# Side-chain replacements in a minibinder against a Bacillus methyltransferase

The target is a class I SAM-dependent methyltransferase from Bacillus.

Target sequence: MPINKNDLELFKDFLSDKSIDNQSEKWGIFADLTVANTIKSIANSKGISSFILSTTDIWNLKEQICIHEISTLFITSQWVQTANLLQWECPSFHTYVCIGLEEPYTIEETKTNQLMNASLWDIINRRAKNNISAGGWFSSYTGESFSQQEMDEYVLNTKHKVVPYLSPNFDVLEIGCASGLTMYSLAPYVKTYTGIDMSKQMISQNQLIIKKQGISNIKVMCLEADQIEQLSPQEFNVIVMNSVSQYFHGYNYLRKIIKKMISLLPKTGIIFIGDVMDIKHKENLINSLKEFKKNNPKMQHQVKTQFENELFIPKDFFYDLQIESYEIIEEVIISDKNGAISNELRDFRYDVILKVDKLNSKRNNNNNFKQKKQYGYIFKSF

Starting minibinder: MSRLLVIREPDAVLVVNARPGRLRQVLRVRRGGRLFVIMRTYRQDGYFTDEEILRHARELLREFR

In silico complex, binder last:
């Protein structure tokens, strides 16, 4: 239902309660025209400078916010992710107000990421000469498969971070198991290991390897990440998603997948989201690739210098999940990639552990919070 | 390493997360059956003290309650 006359009165009443310094406050407005005109009218009545923003280009929005020194941005729900991204790059912009008729994170992104395509990954697997190329492990610099030594460091980094949370009594799920590099390294430490992938070809190849090697505790299935609710709830103690998040359609899609992963955990559990492309390193990555291309003209056609389809994720997205799901996500741990070999897997990406505790809501509601070394609960009722 | 403050009122919830270098506040207010979400982020060198966290929380509540 569009915003009606009663909604506009509620907005006016809500904003009339603010004690705002009209000399230091400058309002940006990114909303539908009716809402925007209402907010501008309120700003005018308070002597506050206000600017209606009309572009979806993040670079243009950043420039306008900085040039006008906007301190507060008024938005509707669909723009919350844009506002979050902008808060990092504009020092004067520290507050936004969402005038939402619905929860801000329920709006799905348009499904435009062409890398979420089973046929693509089937072809990659069929053309492969080894387990590295079968999983699509190609250098953006050379177009060639990563070396065995590079992939050994990738696997060892994941193993060192995840194995401390594993037990021979645990059931583990991996989303996007691909050619099995992570799966085969972790499976010896757990009771059962379930790997899913959207590529039927990758699943078939893993089934052959599992049968040939006589591995009794791994099973694999052809499922997409957004289909995991078909799995038994509360069945998996640890969930691993390694080198997958860059293929997702956007931040709300990623939130949806994380919510589905949480539903598959018992009362406590661990989610590992690894090899995440860091938005703060995107420009450095692209510049490094452009310099490599310049210095290696015989390789020009193999150098990947464009990343329009990949999702680059700010670390703050994950820290903010702790705020958004404060009753469920107990801790967010972000760590750099470990390794001796300088490459794109180490230098431009990070790993995330989400510690889930579904009993946390009872502790938060009882007013008997205890301060912890890694968590501080300061609890007051007003 | 991080601190979490939760303040609940009949029609509002404020959640604050303080980490080294960053204090983020999310205030959800329901008024007349509508949701208003205010998000505010402060940055500084080092840790935010408990007194700073509480002061910022009270300021946000005063401004939007």
């Amino acid at each position: 239902m569009p915003i009606n006359k009663n909604d506009l009165e509620l907005f006016k009443d809500f904003l009339s309660d603010k004690s705002i310094d009209n000399q230091s406050e400058k309002w940006g407005i990114f909303a539908d025209l009716t809402v925007a005109n209402t907010i501008k009218s309120i700003a005018n009545s308070k002597g506050i400078s206000s600017f209606i923003l009309s572009t979806t280009d993040i670079w243009n929005l950043k420039e306008q916010i900085c040039i006008h020194e906007i301190s507060t941005l008024f938005i509707t729900s669909q723009w919350v992710q844009t506002a979050n991204l902008l808060q990092w790059e504009c020092p004067s912009f520290h507050t936004y107000v969402c005038i939402g008729l619905e929860e801000p994170y329920t709006i799905e992104e348009t499904k435009t990421n062409q890398l979420m395509n089973a046929s693509l990954w089937d072809i990659i697997n069929r053309r492969a000469k080894n387990n590295i190329s079968a999983g699509g492990w190609f250098s953006s610099y050379t177009g060639e498969s990563f070396s065995q030594q590079e992939m050994d460091e990738y696997v060892l980094n994941t193993k060192h971070k995840v194995v401390p949370y594993l037990s021979p009594n645990f059931d583990v799920l991996e989303i996007g198991c691909a050619s099995g590099l992570t799966m085969y390294s972790l499976a010896p430490y757990v009771k059962t290991y379930t790997g899913i992938d959207m590529s039927k070809q990758m699943i078939s190849q893993n089934q052959l390897i599992i049968k040939k090697q006589g591995i009794s505790n791994i099973k694999v299935m052809c499922l997409e990440a957004d289909q995991i609710e078909q799995l038994s709830p509360q069945e998996f103690n640890v969930i691993v998603m390694n080198s997958v998040s860059q293929y997702f359609h956007g931040y709300n899609y990623l939130r949806k997948i994380i919510k589905k992963m949480i539903s598959l955990l018992p009362k406590t559990g661990i989610i590992f989201i690894g090899d995440v492309m860091d938005i703060k390193h995107k420009e450095n990555l692209i510049n490094s690739l452009k310099e490599f291309k310049k210095n290696n003209p015989k390789m020009q056609h193999q150098v990947k210098t464009q990343f329009e389809n990949e999702l680059f994720i700010p670390k703050d997205f994950f820290y903010d999940l702790q705020i958004e799901s404060y009753e469920i996500i107990e801790e967010v741990i972000i760590s750099d990639k470990n390794g001796a070999i300088s490459n794109e897997l180490r230098d431009f990406r990070y790993d995330v552990i989400l510690k889930v505790d579904k009993l946390n809501s009872k502790r938060n509601n009882n007013n008997n919070f205890k301060q912890k070394k890694q968590y501080g609960y300061i609890f007051k009722s007003f | 390493m991080s601190r979490l403050l939760v303040i609940r009122e009949p029609d509002a919830v404020l959640v604050v997360n303080a980490r080294p270098g960053r204090l983020r506040q999310v205030l959800r207010v329901r008024r007349g059956g509508r949701l208003f979400v205010i998000m505010r982020t402060y940055r500084q060198d080092g840790y935010f003290t408990d007194e700073e966290i509480l002061r910022h929380a009270r300021e946000l509540l005063r401004e939007f309650r």

All structures and binding changes are computed rather than measured, and reflect how a structure prediction model rates each variant's interface.

## The binder's termini

The first round replaces Met1 with Gln, and the variant scores below the starting design. Met1 lies in a loop with no persistent target contact, whereas Gln1 forms a main-chain hydrogen bond with target Phe382. Elsewhere, binder Arg8 and Arg43 lose their salt bridges to target Glu327 and Asp316, which may outweigh that gain. The starting design remains the current lead.

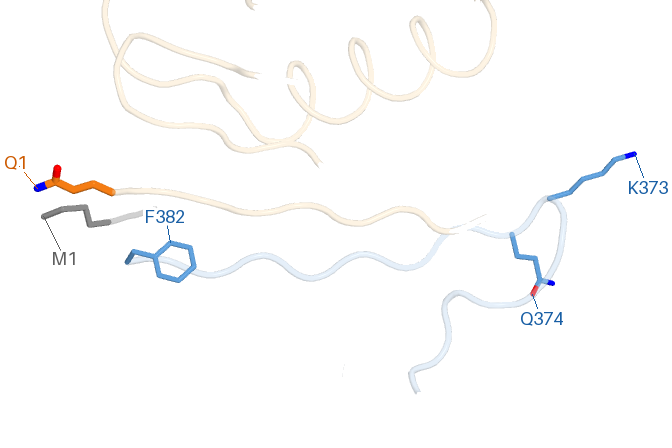
Met1 to Gln near target Lys373, Gln374 and Phe382, with the old side chain gray, the new one orange and target residues blue. In every panel, a dashed line is a polar contact in that particular model; the text goes by what most predictions agree on, which may be fewer bonds.

Phe64 to Gln, in the binder's helix, scores far below the current lead. The phenyl ring rests against target Phe14, Lys18 and Val97, but glutamine retains only Phe14. The binder also shifts, losing contacts with target Ile323, Tyr326 and Glu327. A large nonpolar group here probably helps to anchor the whole binder, and Phe64 stays.

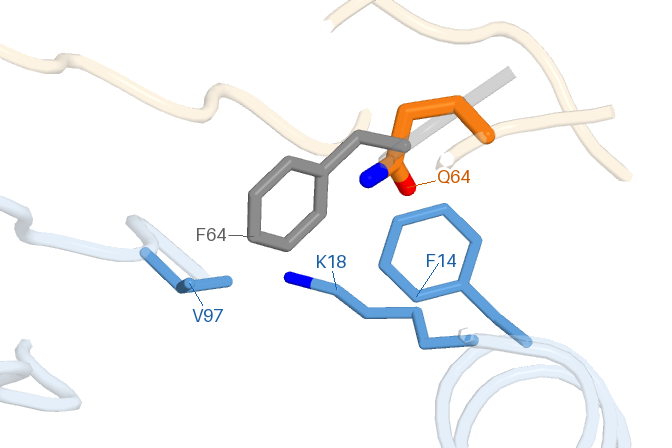
Phe64 to Gln, with target Phe14, Lys18 and Val97.

## Strands 3 and 4 around target Phe14 and Glu103

Changing Arg28 to Lys in strand 3 leaves the score about level. Both side chains form a salt bridge with target Glu103, so either positive group appears adequate. Some packing along binder strand 4 disappears without evident cost, and the replacement is not kept.

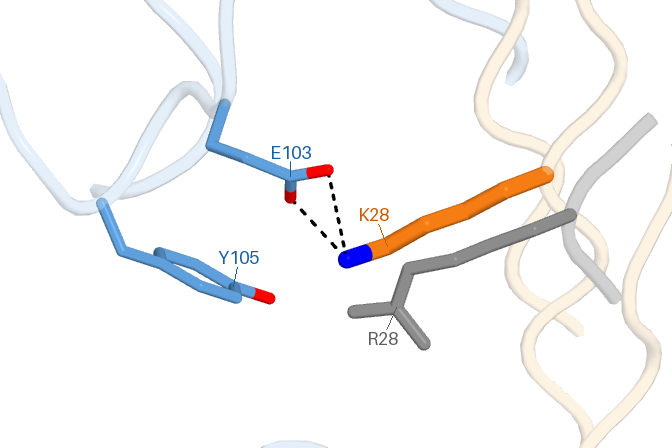
Arg28 to Lys beside target Glu103 and Tyr105.

Further along that strand, Arg31 to His scores on a par with the current lead. Arginine lies against target Phe14 and pairs with Asp17. Histidine gives up the salt bridge but keeps Phe14, touches target Leu10 and hydrogen-bonds to Asp13. The exchange seems roughly even, and Arg31 remains.

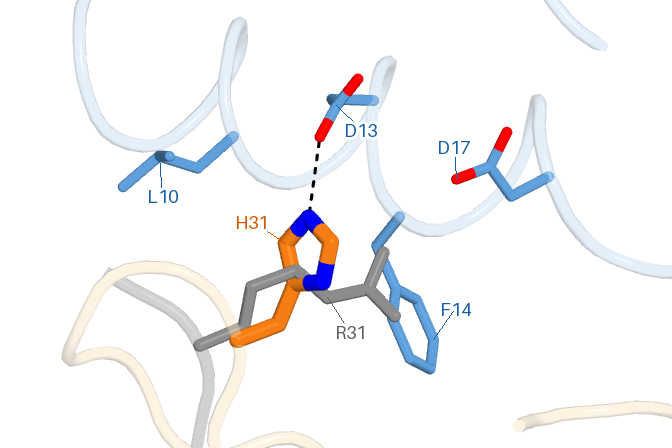
Arg31 to His among target Leu10, Asp13, Phe14 and Asp17.

With Arg34 to Met in strand 4, the design scores above the current lead. Arginine forms a salt bridge with target Asp7 and contacts Leu10 and Leu101, while methionine packs against target Asp7, Leu10 and Gly100. A flexible nonpolar chain plausibly suits this leucine-lined patch better than a charge that must shed water to enter it. Met34 is carried forward.

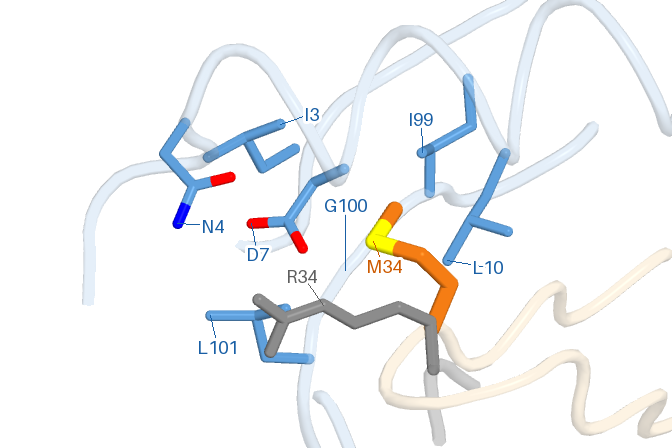
Arg34 to Met, with target residues including Asp7, Leu10, Gly100 and Leu101.

Phe36 to Tyr, on the same strand, scores above the Met34 design and joins the current lead. The ring keeps its place against target Phe11, Phe14 and Ile99, and the added hydroxyl hydrogen-bonds to the backbone of target Leu10. Binder Met34 also reaches target Leu101. The benefit may come from adding a polar contact without sacrificing aromatic packing.

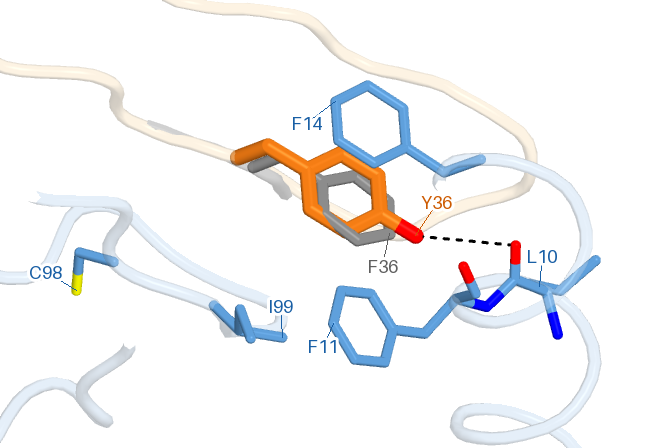
Phe36 to Tyr beside target Leu10, Phe11, Phe14 and Ile99.

The next round, Val37 to Glu, scores far below the current lead. Valine pairs its backbone with target Cys98 and packs against Pro104. Glutamate preserves the pairing but trades Pro104 for packing and a hydrogen bond with target Tyr96, and the binder moves, losing strand 1 contacts with the target's C-terminal segment. A carboxylate is probably poorly accommodated in this largely nonpolar site, and Val37 is retained.

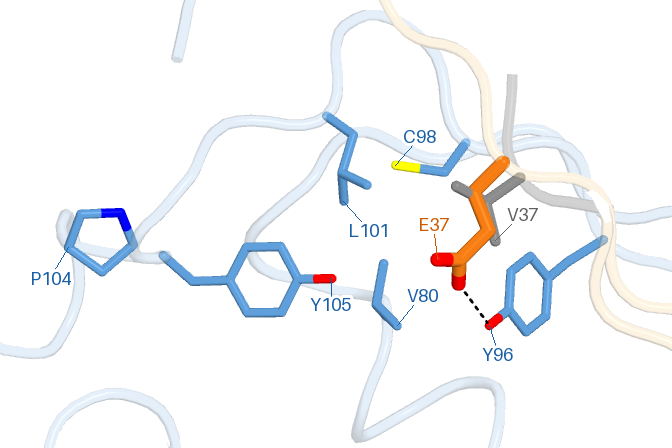
Val37 to Glu, with target Tyr96, Cys98, Pro104 and Tyr105.

## Polar contacts across the binder's strands

Arg22 to Lys, in strand 3, scores about the same as the current lead and is set aside. Arginine forms salt bridges with target Asp316 and Asp320, whereas lysine reaches only Asp316. Binder Arg19 gains its own salt bridge to that aspartate, which may compensate.

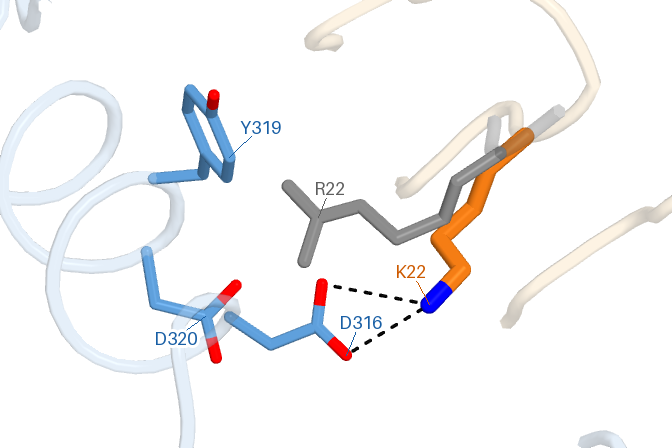
Arg22 to Lys facing target Asp316, Tyr319 and Asp320.

Replacing Arg40 with Asn in strand 4 puts the score far below that of the current lead. Arginine hydrogen-bonds to target Thr95 and lies against it. With asparagine the binder is repositioned: residue 40 instead pairs its backbone with target Gln374, and the binder's N-terminal residues lose hydrogen bonds to target Lys380, Ser381 and Phe382. Arg40, which stays, may help to hold the strand in place, although its local contacts hardly explain so broad a change.

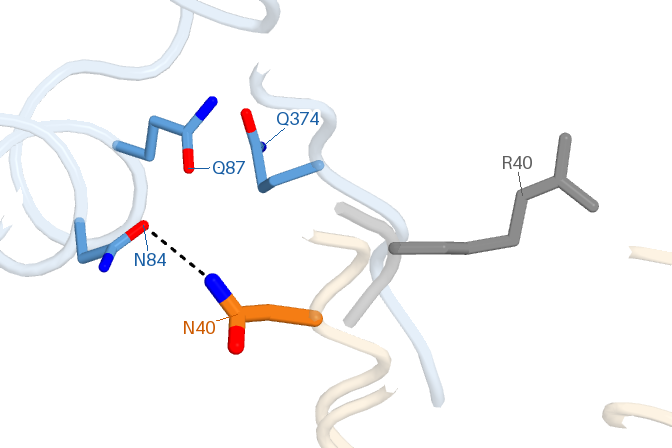
Arg40 to Asn, with the old binder laid onto the new pose near target Asn84, Gln87 and Gln374.

In strand 2, Val13 to Glu scores above the current lead. Valine simply packs against target Tyr326, and glutamate maintains that packing while adding a hydrogen bond to the same residue. Its methylene groups can lie along a ring while its carboxylate accepts a bond from the hydroxyl, a likely source of the gain. Glu13 is carried forward with Met34 and Tyr36.

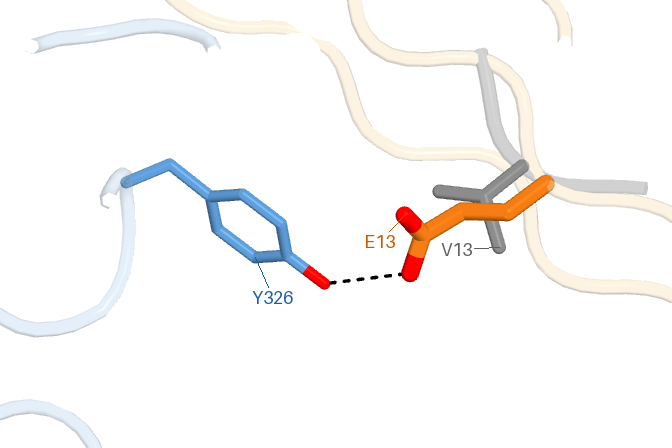
Val13 to Glu beside target Tyr326.

Arg22 to Tyr scores level with the current lead. The salt bridges to target Asp316 and Asp320 give way to a hydrogen bond with target Trp88, and binder Arg19 again picks up Asp316. Together with the lysine result, this suggests that position 22 is tolerant, perhaps because a neighbour can serve the acidic patch. The tyrosine is not adopted.

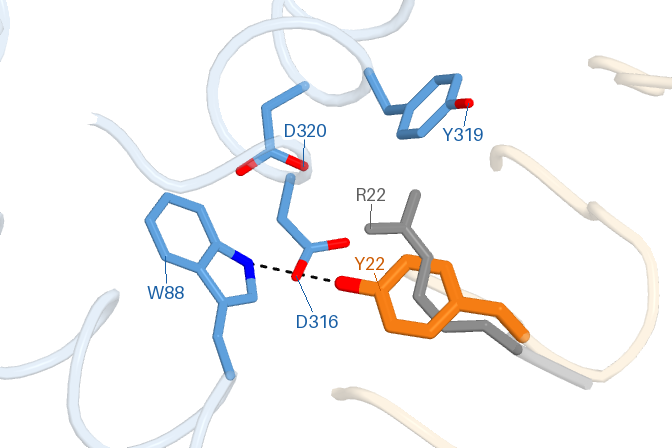
Arg22 to Tyr, with target Trp88, Asp316, Tyr319 and Asp320.

The variant carrying Leu35 to Glu in strand 4 scores far below the current lead. Leucine makes a main-chain hydrogen bond with target Gly100 and lies against Glu102 and Glu103. Glutamate loses these contacts and places its negative charge near target Glu102. Repulsion probably loosens this end of the strand pairing, and the replacement is discarded.

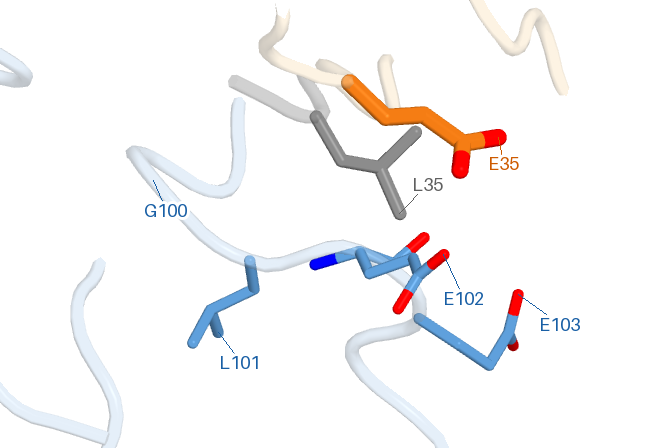
Leu35 to Glu alongside target Gly100, Leu101, Glu102 and Glu103.

## Strand 1 and the target's C-terminal segment

Ile7 to Leu makes no appreciable difference to the score. Neither side chain holds a consistent contact with the target, and the rest of the interface is unchanged, as might be expected for such similar residues. Ile7 stays.

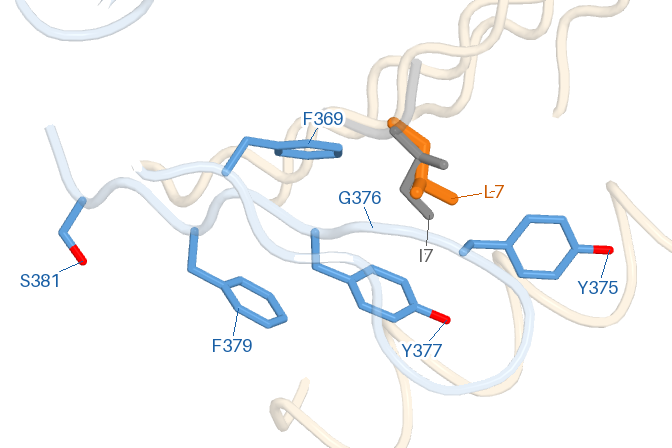
Ile7 to Leu near target Phe369, Tyr377 and Phe379.

Arg3 to Pro scores far below the current lead and is dropped. Neither residue engages the target steadily, so direct contacts do not explain the result. Proline lacks an amide hydrogen and restricts the backbone, so it may distort strand 1. Distant packing is also lost, including that of binder Met34 on target Leu10.

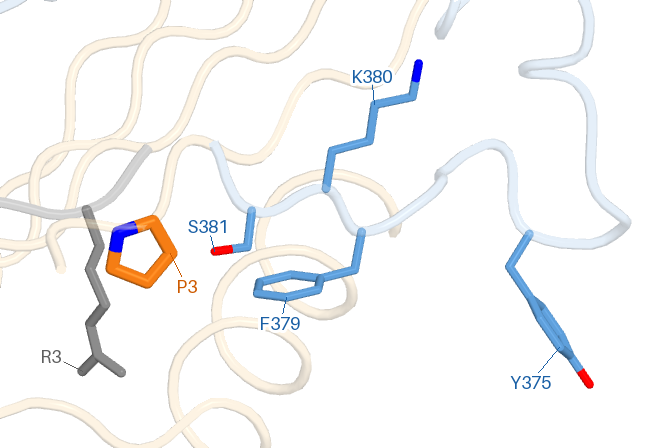
Arg3 to Pro near target Tyr375, Phe379, Lys380 and Ser381.

## Along the target's N-terminal helix

When Arg31 is changed to Trp, the design scores about even with the current lead. The salt bridge to target Asp17 is lost, and the indole spreads over target Phe14, Asp17 and Lys18. Arginine, histidine and tryptophan all touch Phe14 and fare alike, suggesting that the charge is dispensable. The current lead keeps arginine.

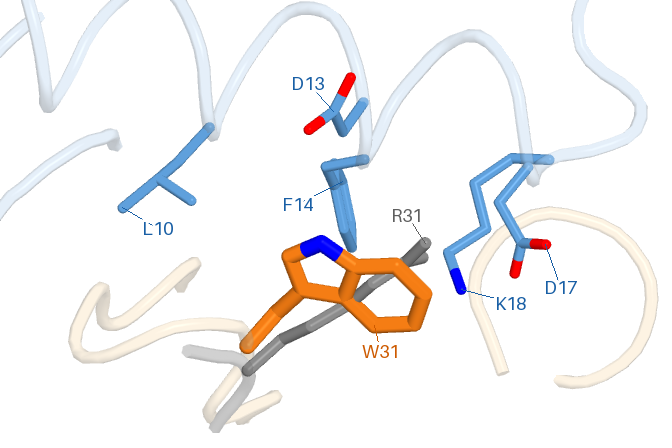
Arg31 to Trp, with target Phe14, Asp17 and Lys18.

Met34 to Pro scores far below the current lead and is not retained. Proline still touches target Asp7 and Leu10 but no longer reaches Gly100 or Leu101, and neighbouring binder Leu35 loses its packing on target Glu103. Since both arginine and methionine do better, nonpolar character alone seems insufficient, and the position probably also needs reach and a backbone suited to a strand.

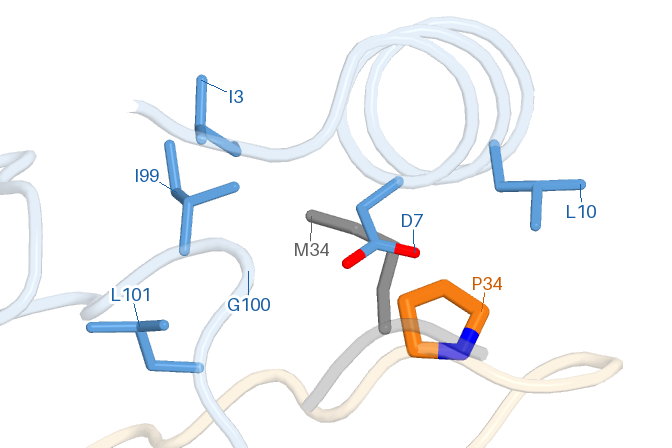
Met34 to Pro among target Asp7, Leu10, Gly100 and Leu101.

## The interface as a whole

The best design combines Val13 to Glu, Arg34 to Met and Phe36 to Tyr. It scores far above the starting design, and its interface is predicted with confidence.

Final sequence: MSRLLVIREPDAELVVNARPGRLRQVLRVRRGGMLYVIMRTYRQDGYFTDEEILRHARELLREFR

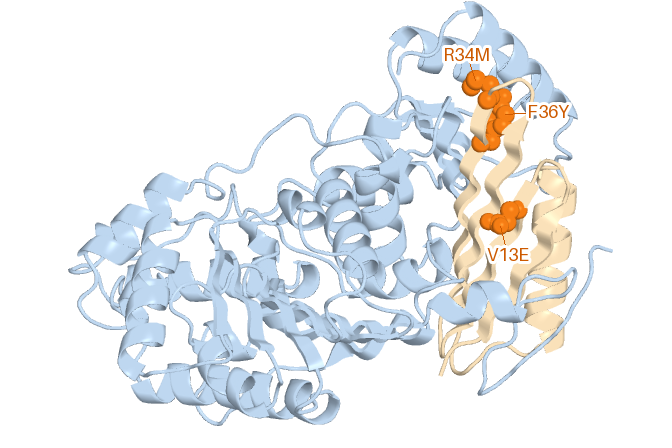
The final complex, with the target pale blue, the binder pale orange and side chains that differ from the start as orange spheres.

The predictions favor a binder whose strand 4 pairs with the target backbone, joining binder residues 35, 37, 39 and 41 to target Gly100, Cys98, Tyr96 and His94. Along this strand they prefer a long, flexible nonpolar side chain at 34, aliphatic residues at 35 and 37, and arginine over asparagine at 40. Tyrosine is preferred at 36, although its hydrogen bond to target Leu10 is absent from the final model, leaving the reason uncertain. Binder Tyr36 and Phe64 both supply aromatic packing around target Phe14.

Elsewhere, the models favor a residue at binder position 13 that can both pack against and hydrogen-bond to target Tyr326. Binder Val15 and Arg24 contact target Ile323, but their importance is untested. Positions 7, 22, 28 and 31 tolerate the replacements tried, whereas glutamine at 1 scores lower. For predicted binding, the changes most to be avoided are glutamate at 35 or 37, proline at 3 or 34, asparagine at 40 and glutamine in place of the ring at 64.